The target is an HTH cro/C1-type domain-containing protein from Cyanophyceae, and the binder is a 120-residue nanobody. The site is mostly helical, with hydrophobic and charged side chains and some adjoining loop residues.

Target sequence: MIQKRDNLIQDRPEKPVHPGEVIADILEDLAITPTQFAKILGVSNQVVNEIIQGEQPITVDLAIRIGKAFGNGHRLWLNLQQKVDVWNAWQIHQQEYDQVLTLV

Starting nanobody: EVQLVESGGGLVQPGGSLTLSCAASGSSISSYPMAWYRQAPGKKRELVAGINTDGGTFYMDSVKGRFTISRDNAKNSVYLQMNSLRAEDTAVYYCAAIRIPGPSSYDLYWGQGTLVTVSS

Folding the sequences together gives this model.
């Protein structure tokens, strides 16, 4: 089962792009301030600042709001957040995950 | 690839009205959030109004209640109705189309602009 051990290495995530960084770059290119974005989303300035700083995760509610604002739906934003969550879990629990048996 | 052409700009007196049009070609705008921006002399380009794919709208505070953005996907066009115009509304107005299919990939298309002058 040498290929099965190699599959564990292949399943490890690469360090993802944080969704807050993507949002900040888009806002800069669109000449939209964080204060304007908060108003567009219907949330507080603090929420937008925390998203951009990576201090607040993209929740389902935020993903829906952001996806409507940019016209690209919630799936993109949830997927970006999920990649960050998976990366963070592997940084903490890598040894535990490496021990999980792959069936077949 | 979307090409955008604005029209309807001109000289108007304070308190007057003007309708800007943005005709898109090359691709359908039905999947694009659309926006109007403006740039006054010596100032940075700024967002004026936006409309998403399902018709939801946003306006900057200084134009809310005076300007109305709309879209007609069948005509591949976006409009800005400007009422109660003021001298500070004088600017070149730009139409923009935005699509963000991926985290590092997005399309941003600008028109050439149409000049609106509000003067006595």
């Amino acid at each position: 089962m040498i290929q099965k051990r190699d599959n564990l290495i292949q399943d490890r995530p690469e360090k993802p792009v944080h969704p807050g960084e993507v949002i900040a770059d888009i806002l800069e290119d669109l000449a939209i301030t964080p204060t304007q974005f908060a108003k567009i989303l219907g949330v507080s300035n603090q929420v937008v600042n925390e998203i951009i700083q990576g201090e607040q995760p993209i929740t389902v509610d935020l993903a829906i709001r952001i996806g409507k604002a940019f016209g690209n739906g919630h799936r993109l934003w949830l997927n970006l957040q999920q990649k960050v969550d998976v990366w963070n879990a592997w940084q903490i629990h890598q040894q535990e995950y490496d021990q999980v048996l792959t069936l077949v | 690839e979307v090409q955008l052409v604005e029209s309807g700009g001109g000289l108007v007196q304070p308190g007057g009205s003007l309708t800007l049009s943005c005709a898109a070609s090359g691709s359908s705008i039905s999947s694009y959030p659309m926006a109007w921006y403006r740039q006054a002399p010596g100032k940075k380009r700024e967002l004026v109004a936006g409309i998403n794919t399902d018709g939801g709208t946003f306006y900057m505070d200084s134009v809310k209640g005076r300007f109305t953005i709309s879209r007609d996907n069948a005509k591949n066009s976006v409009y800005l109705q400007m009422n109660s115009l003021r001298a500070e509304d004088t600017a070149v107005y730009y139409c923009a189309a935005i699509r963000i299919p991926g985290p590092s990939s997005y399309d941003l298309y600008w028109g050439q602009g149409t000049l609106v002058t509000v003067s006595s």

All structures and shifts in binding described here come from computation, and none has been checked by measurement. Numbering is sequential along each chain and follows no antibody scheme. Each nanobody mutant is built on and compared with the reference, the best design so far.

The first mutant changes F to S at position 58 in CDR2 and I to Y at position 100 in CDR3, and predicted affinity falls. In the reference, F58 rests on target I40, while I100 lies against target I26 and F70 and makes a backbone hydrogen bond to target N72. The mutant cannot be placed reliably, so its contacts offer no explanation. Both changes are dropped.

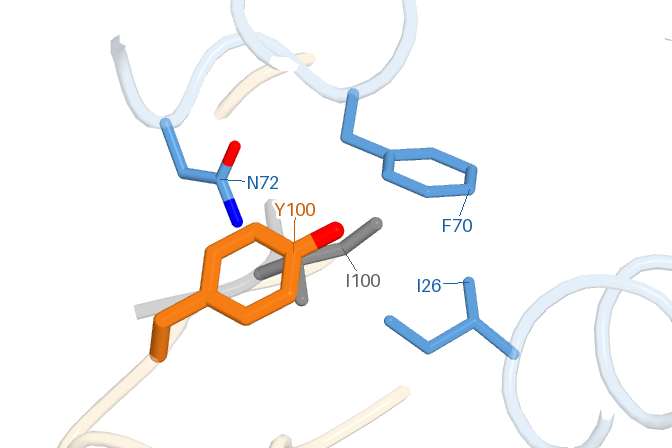
I to Y at position 100, with the old side chain gray, the new one orange, and target I26, F70 and N72 blue. Each close-up shows one of several predicted models, with close polar atoms joined by dashes; some don't hold up in repeat predictions, and the text doesn't count them.

With P to G at position 33 in CDR1 and I to L at position 98 in CDR3, the modelled interaction is essentially undisturbed. Glycine gives up only a faint touch on target F70 and G71, and leucine covers target L30 as isoleucine does. The reference stays.

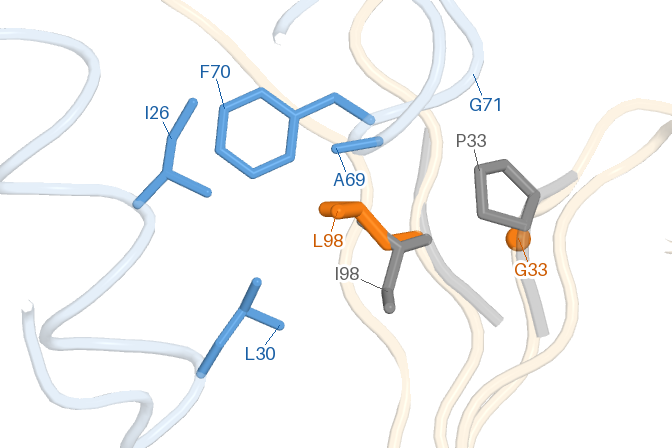
I to L at position 98 and P to G at position 33, near target L30, F70 and G71.

What P to V at position 33 and S to R at position 104 in CDR3 do to predicted binding is improve it. Valine, like proline, just grazes target F70 and G71. Serine has no stable partner, whereas arginine brushes target V17 and D25. Positive charge near that aspartate may help, though neither change is isolated. Both are kept.

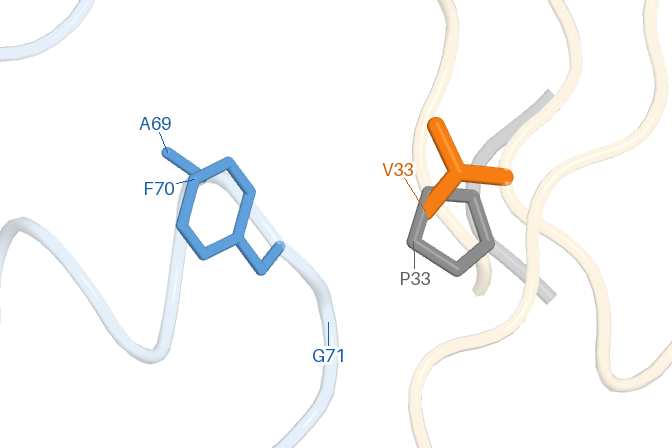
P to V at position 33, beside target A69, F70 and G71.

Computed affinity after F to L at position 58, I to Y at position 98 and R to K at position 104 is about the same. The first two preserve packing on target I40 and L30 respectively, while lysine loses arginine's light contacts. In the framework, M60 gains packing on target Q36 and D61 loses it on target K39. Nothing is carried forward.

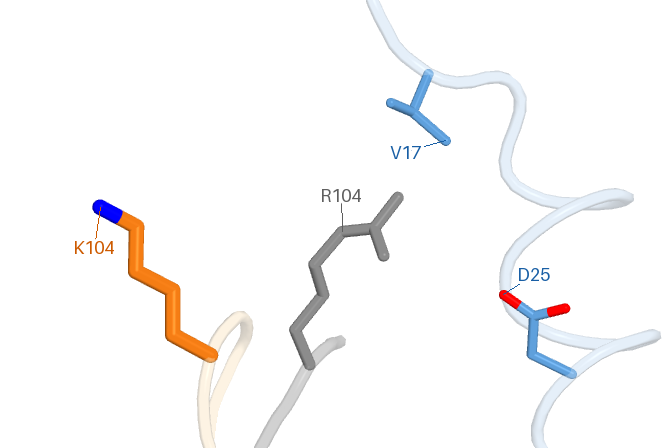
R to K at position 104, with target V17 and D25.

Changing F to S at position 58 and I to L at position 100 undermines the predicted interaction. Leucine retains isoleucine's contacts, including the backbone hydrogen bond, but the small, polar serine hardly reaches target I40. Lost hydrophobic cover there is a plausible cause, although leucine's different shape could contribute. The reference stands.

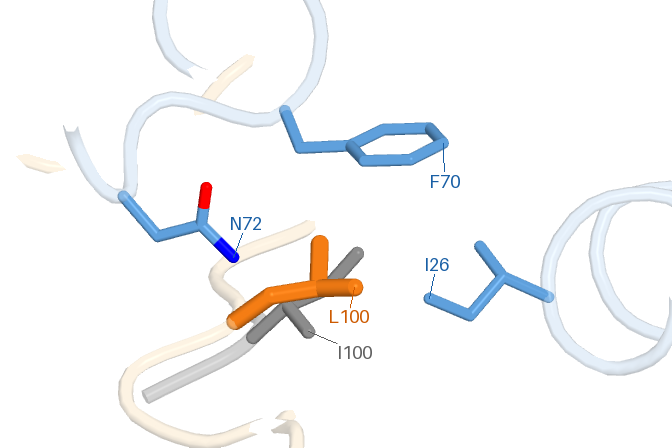
I to L at position 100, with target I26, F70 and N72.

The expected effect of T to N at position 53 in CDR2 and P to L at position 101 in CDR3 is stronger binding. Threonine has no lasting contact, whereas asparagine sits against target G71 and hydrogen-bonds to its backbone, which probably helps. Position 101 loses a slight touch on target L76, and binder I100 trades its hydrogen bond to target N72 for packing. This mutant becomes the reference.

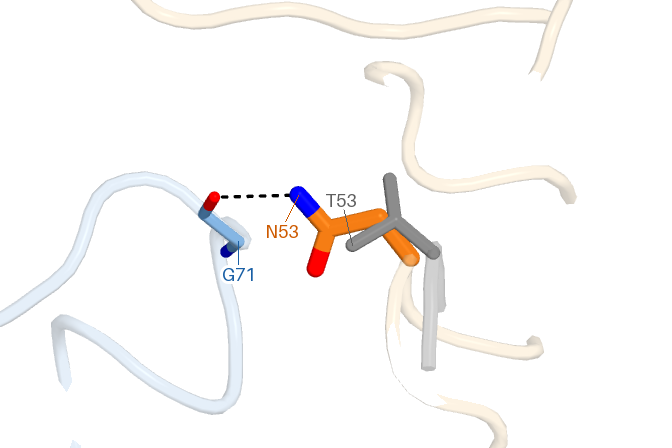
T to N at position 53, beside target G71.

Predicted affinity after D to E at position 54 in CDR2 and I to Q at position 100 is greatly reduced. Glutamate keeps the salt bridge to target K68. Glutamine, however, leaves target I26 and F70 and lies against N72, L76 and W77, suggesting that a polar amide suits isoleucine's hydrophobic spot poorly. Binder N52 and N53 also lose their hydrogen bonds to the target backbone. The pair is discarded.

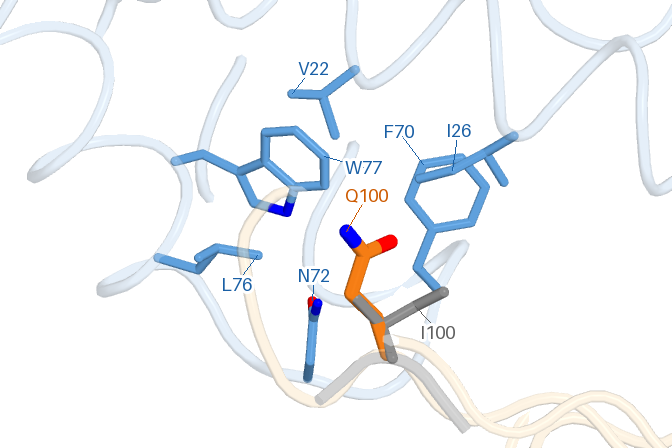
I to Q at position 100, among target I26, F70, N72, L76 and W77.

With P to G at position 103 and Y to K at position 106, both in CDR3, the modelled interaction weakens. Lysine keeps tyrosine's packing and replaces its hydrogen bond to target D29 with a salt bridge. Proline fits against target L76 and L80, while glycine only skims target V22 and L76. Lost packing or a floppier loop may outweigh the new charge pair and a restored hydrogen bond from binder I100. Neither change is kept.

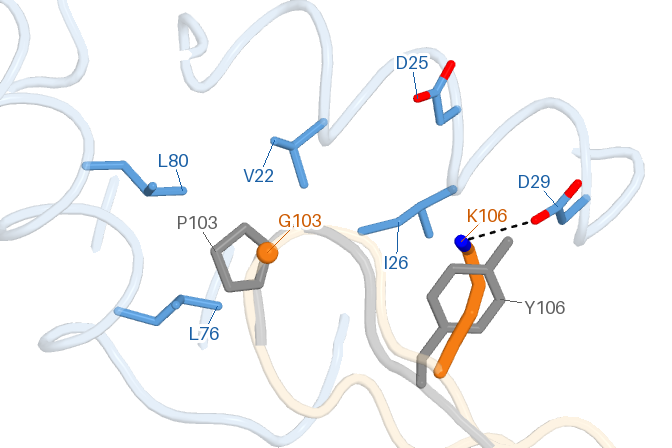
Y to K at position 106 and P to G at position 103, with target I26, D29, L76 and L80.

What I to L at position 98, Y to F at position 106 and L to V at position 108 do to computed binding is essentially nothing. Phenylalanine lacks tyrosine's hydroxyl and loses the hydrogen bond to target D29. Leucine's added packing on target I26 and F70 may compensate, and valine still covers target L30. The reference is retained.

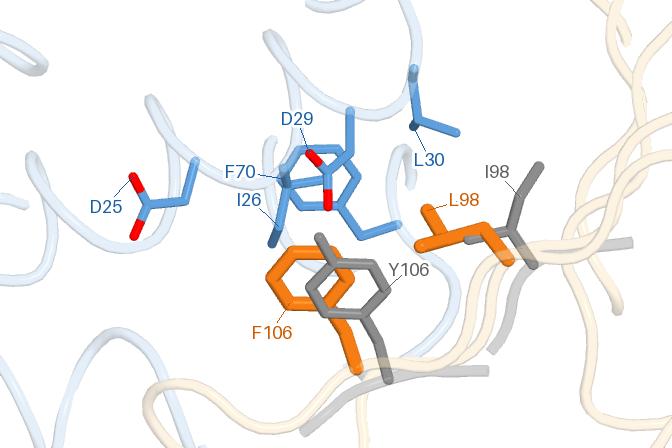
Y to F at position 106 and I to L at position 98, with target I26, D29, L30 and F70.

Expected affinity after V to L at position 33 and R to F at position 104 is roughly unchanged. Leucine meets target F70 as valine now does. Phenylalanine spreads over target V17, E21, V22 and D25, where arginine only grazes V17. The extra contact brings no evident gain, perhaps because two of those partners are acidic. Both changes are set aside.

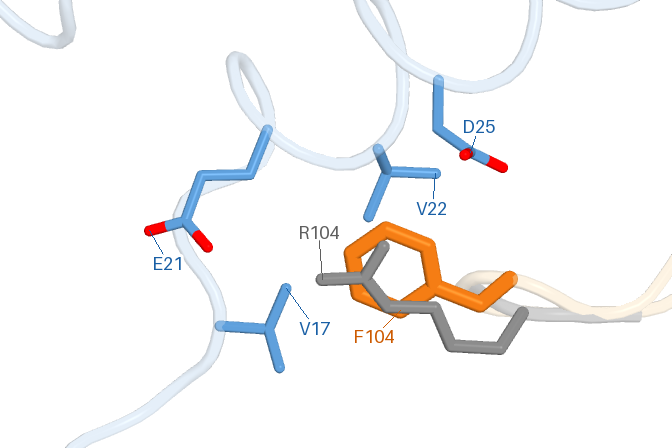
R to F at position 104, with target V17, E21, V22 and D25.

Changing V to P at position 33 and P to A at position 103 leaves the predicted interaction much as it is. Proline maintains contact with target F70, and alanine holds target L80 while releasing L76, so a methyl group may suffice there. Binder N52 loses its hydrogen bond, while binder L108 gains contact with target D29. The reference stays.

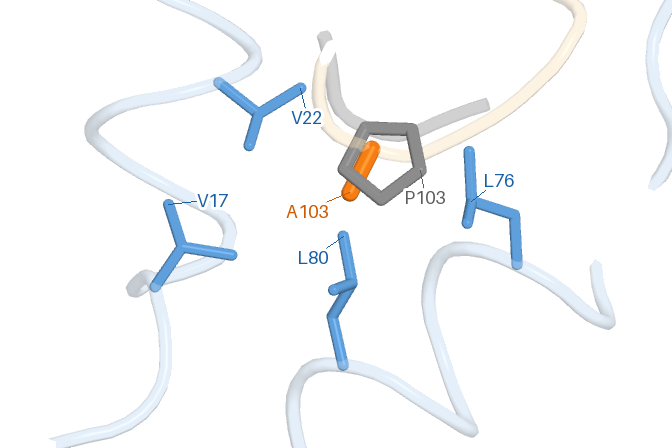
P to A at position 103, near target L76 and L80.

The modelled effect of V to T at position 33 and N to Q at position 53 is weaker binding. Threonine puts a hydroxyl in place of a valine methyl and makes only glancing contact with target F70. Glutamine, one carbon longer than asparagine, loses the hydrogen bond to target G71, suggesting that reach matters. Either loss could be responsible, and both changes are dropped.

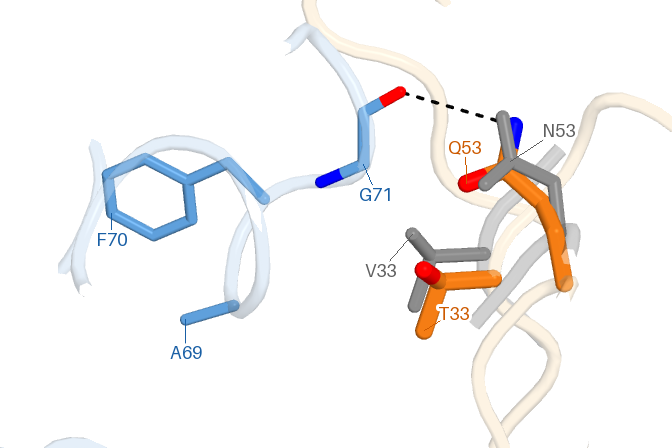
V to T at position 33 and N to Q at position 53, beside target A69, F70 and G71.

Predicted affinity after D to E at position 54, I to L at position 98 and P to A at position 103 is improved. The salt bridge to target K68 persists, leucine lightly touches target I26, L30 and F70 instead of pressing on L30, and alanine keeps only target L80. Binder L108 again picks up target D29, but the contacts do not clearly explain the gain. All three changes are kept. Since E54 is tolerated here, glutamine at position 100 is the likelier cause of the earlier large loss.

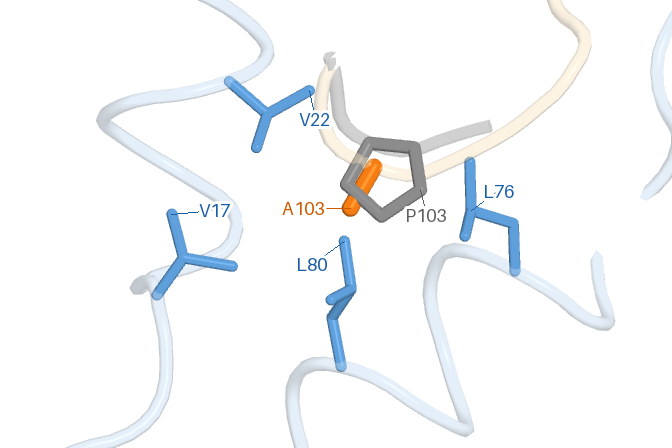
P to A at position 103, with target V17, V22, L76 and L80.

With L to M at position 98 and Y to R at position 106, the computed interaction is reinforced. Flexible methionine settles against target L30 and F70, which leucine only brushes. Arginine lies along target D25 and I26 and forms a salt bridge with D29 in place of tyrosine's hydrogen bond. Both changes plausibly contribute, and both enter the reference.

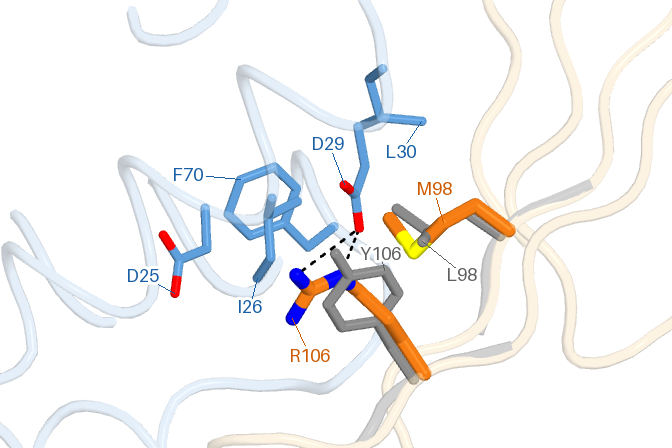
Y to R at position 106 and L to M at position 98, with target D25, I26, D29, L30 and F70.

What I to W at position 100 and G to V at position 102 do to predicted binding is reduce it sharply. Tryptophan keeps target I26, F70 and N72 but loses W77, and valine, like glycine, scarcely meets target L76. Binder N53 and R106 lose packing on target G71 and I26 respectively, so added bulk in CDR3 may disturb the surrounding fit. The reference stands.

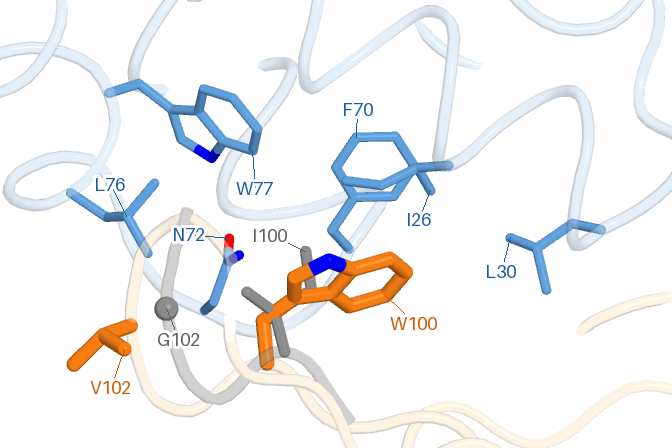
I to W at position 100 and G to V at position 102, with target I26, F70, N72, L76 and W77.

Modelled affinity after N to Y at position 52, F to W at position 58 and R to W at position 106 is reduced. Tyrosine exchanges a hydrogen bond to the target K68 backbone for packing. W58 keeps target I40 but shifts from K39 to Q36, and W106 offers target D29 a hydrogen bond instead of a salt bridge. Binder V33 and N53 also lose their hold on target F70 and G71. The larger rings seem not to repay these losses, and none is kept.

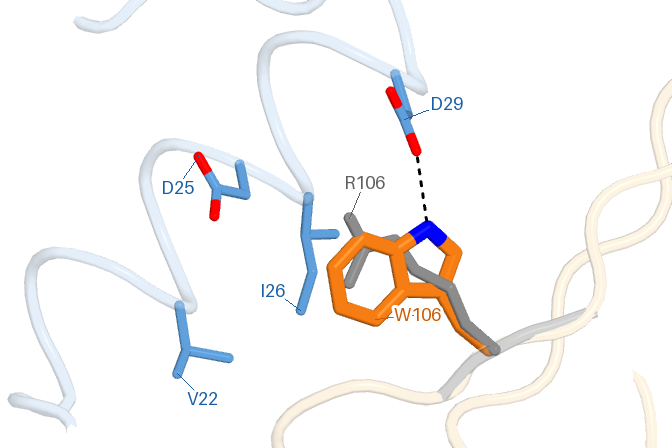
R to W at position 106, with target V22, D25, I26 and D29.

The best design overall is the reference carrying V33, N53, E54, M98, L101, A103, R104 and R106. It is predicted to bind far better than the starting nanobody, with a confidently modelled interface.

Final sequence: EVQLVESGGGLVQPGGSLTLSCAASGSSISSYVMAWYRQAPGKKRELVAGINNEGGTFYMDSVKGRFTISRDNAKNSVYLQMNSLRAEDTAVYYCAAMRILGARSRDLYWGQGTLVTVSS

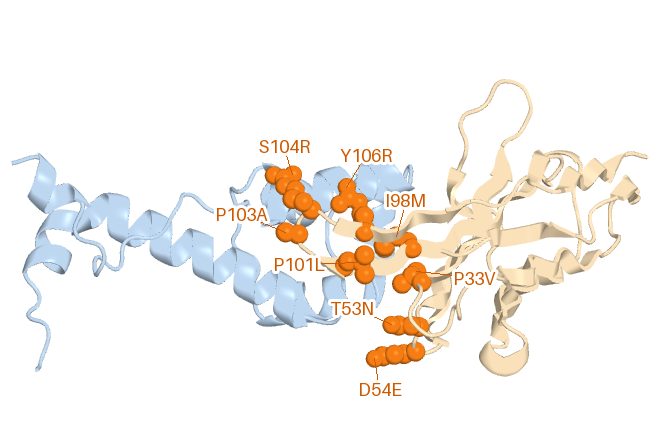
The final complex, with the target pale blue, the binder pale orange, and side chains that differ from the start as orange spheres.

The predictions favor a binder that covers target I26, L30 and F70 with medium-sized hydrophobic side chains: isoleucine at position 100, supported by V33, M98 and L108. Target I40 suits phenylalanine or leucine at position 58, and target L80 suits alanine or proline at position 103. Framework Y37, L47 and D61 also meet the target but are never varied.

Around this patch, the favored binder matches charges, with R104 facing target E21 and D25, R106 facing target D29, and E54 facing target K68. Short amides at positions 52 and 53 hydrogen-bond to the target backbone. The predictions argue against polar or aromatic residues at position 100, serine at 58, glycine at 103, and larger replacements for the two asparagines, although each of these warnings rests on mutants with more than one change.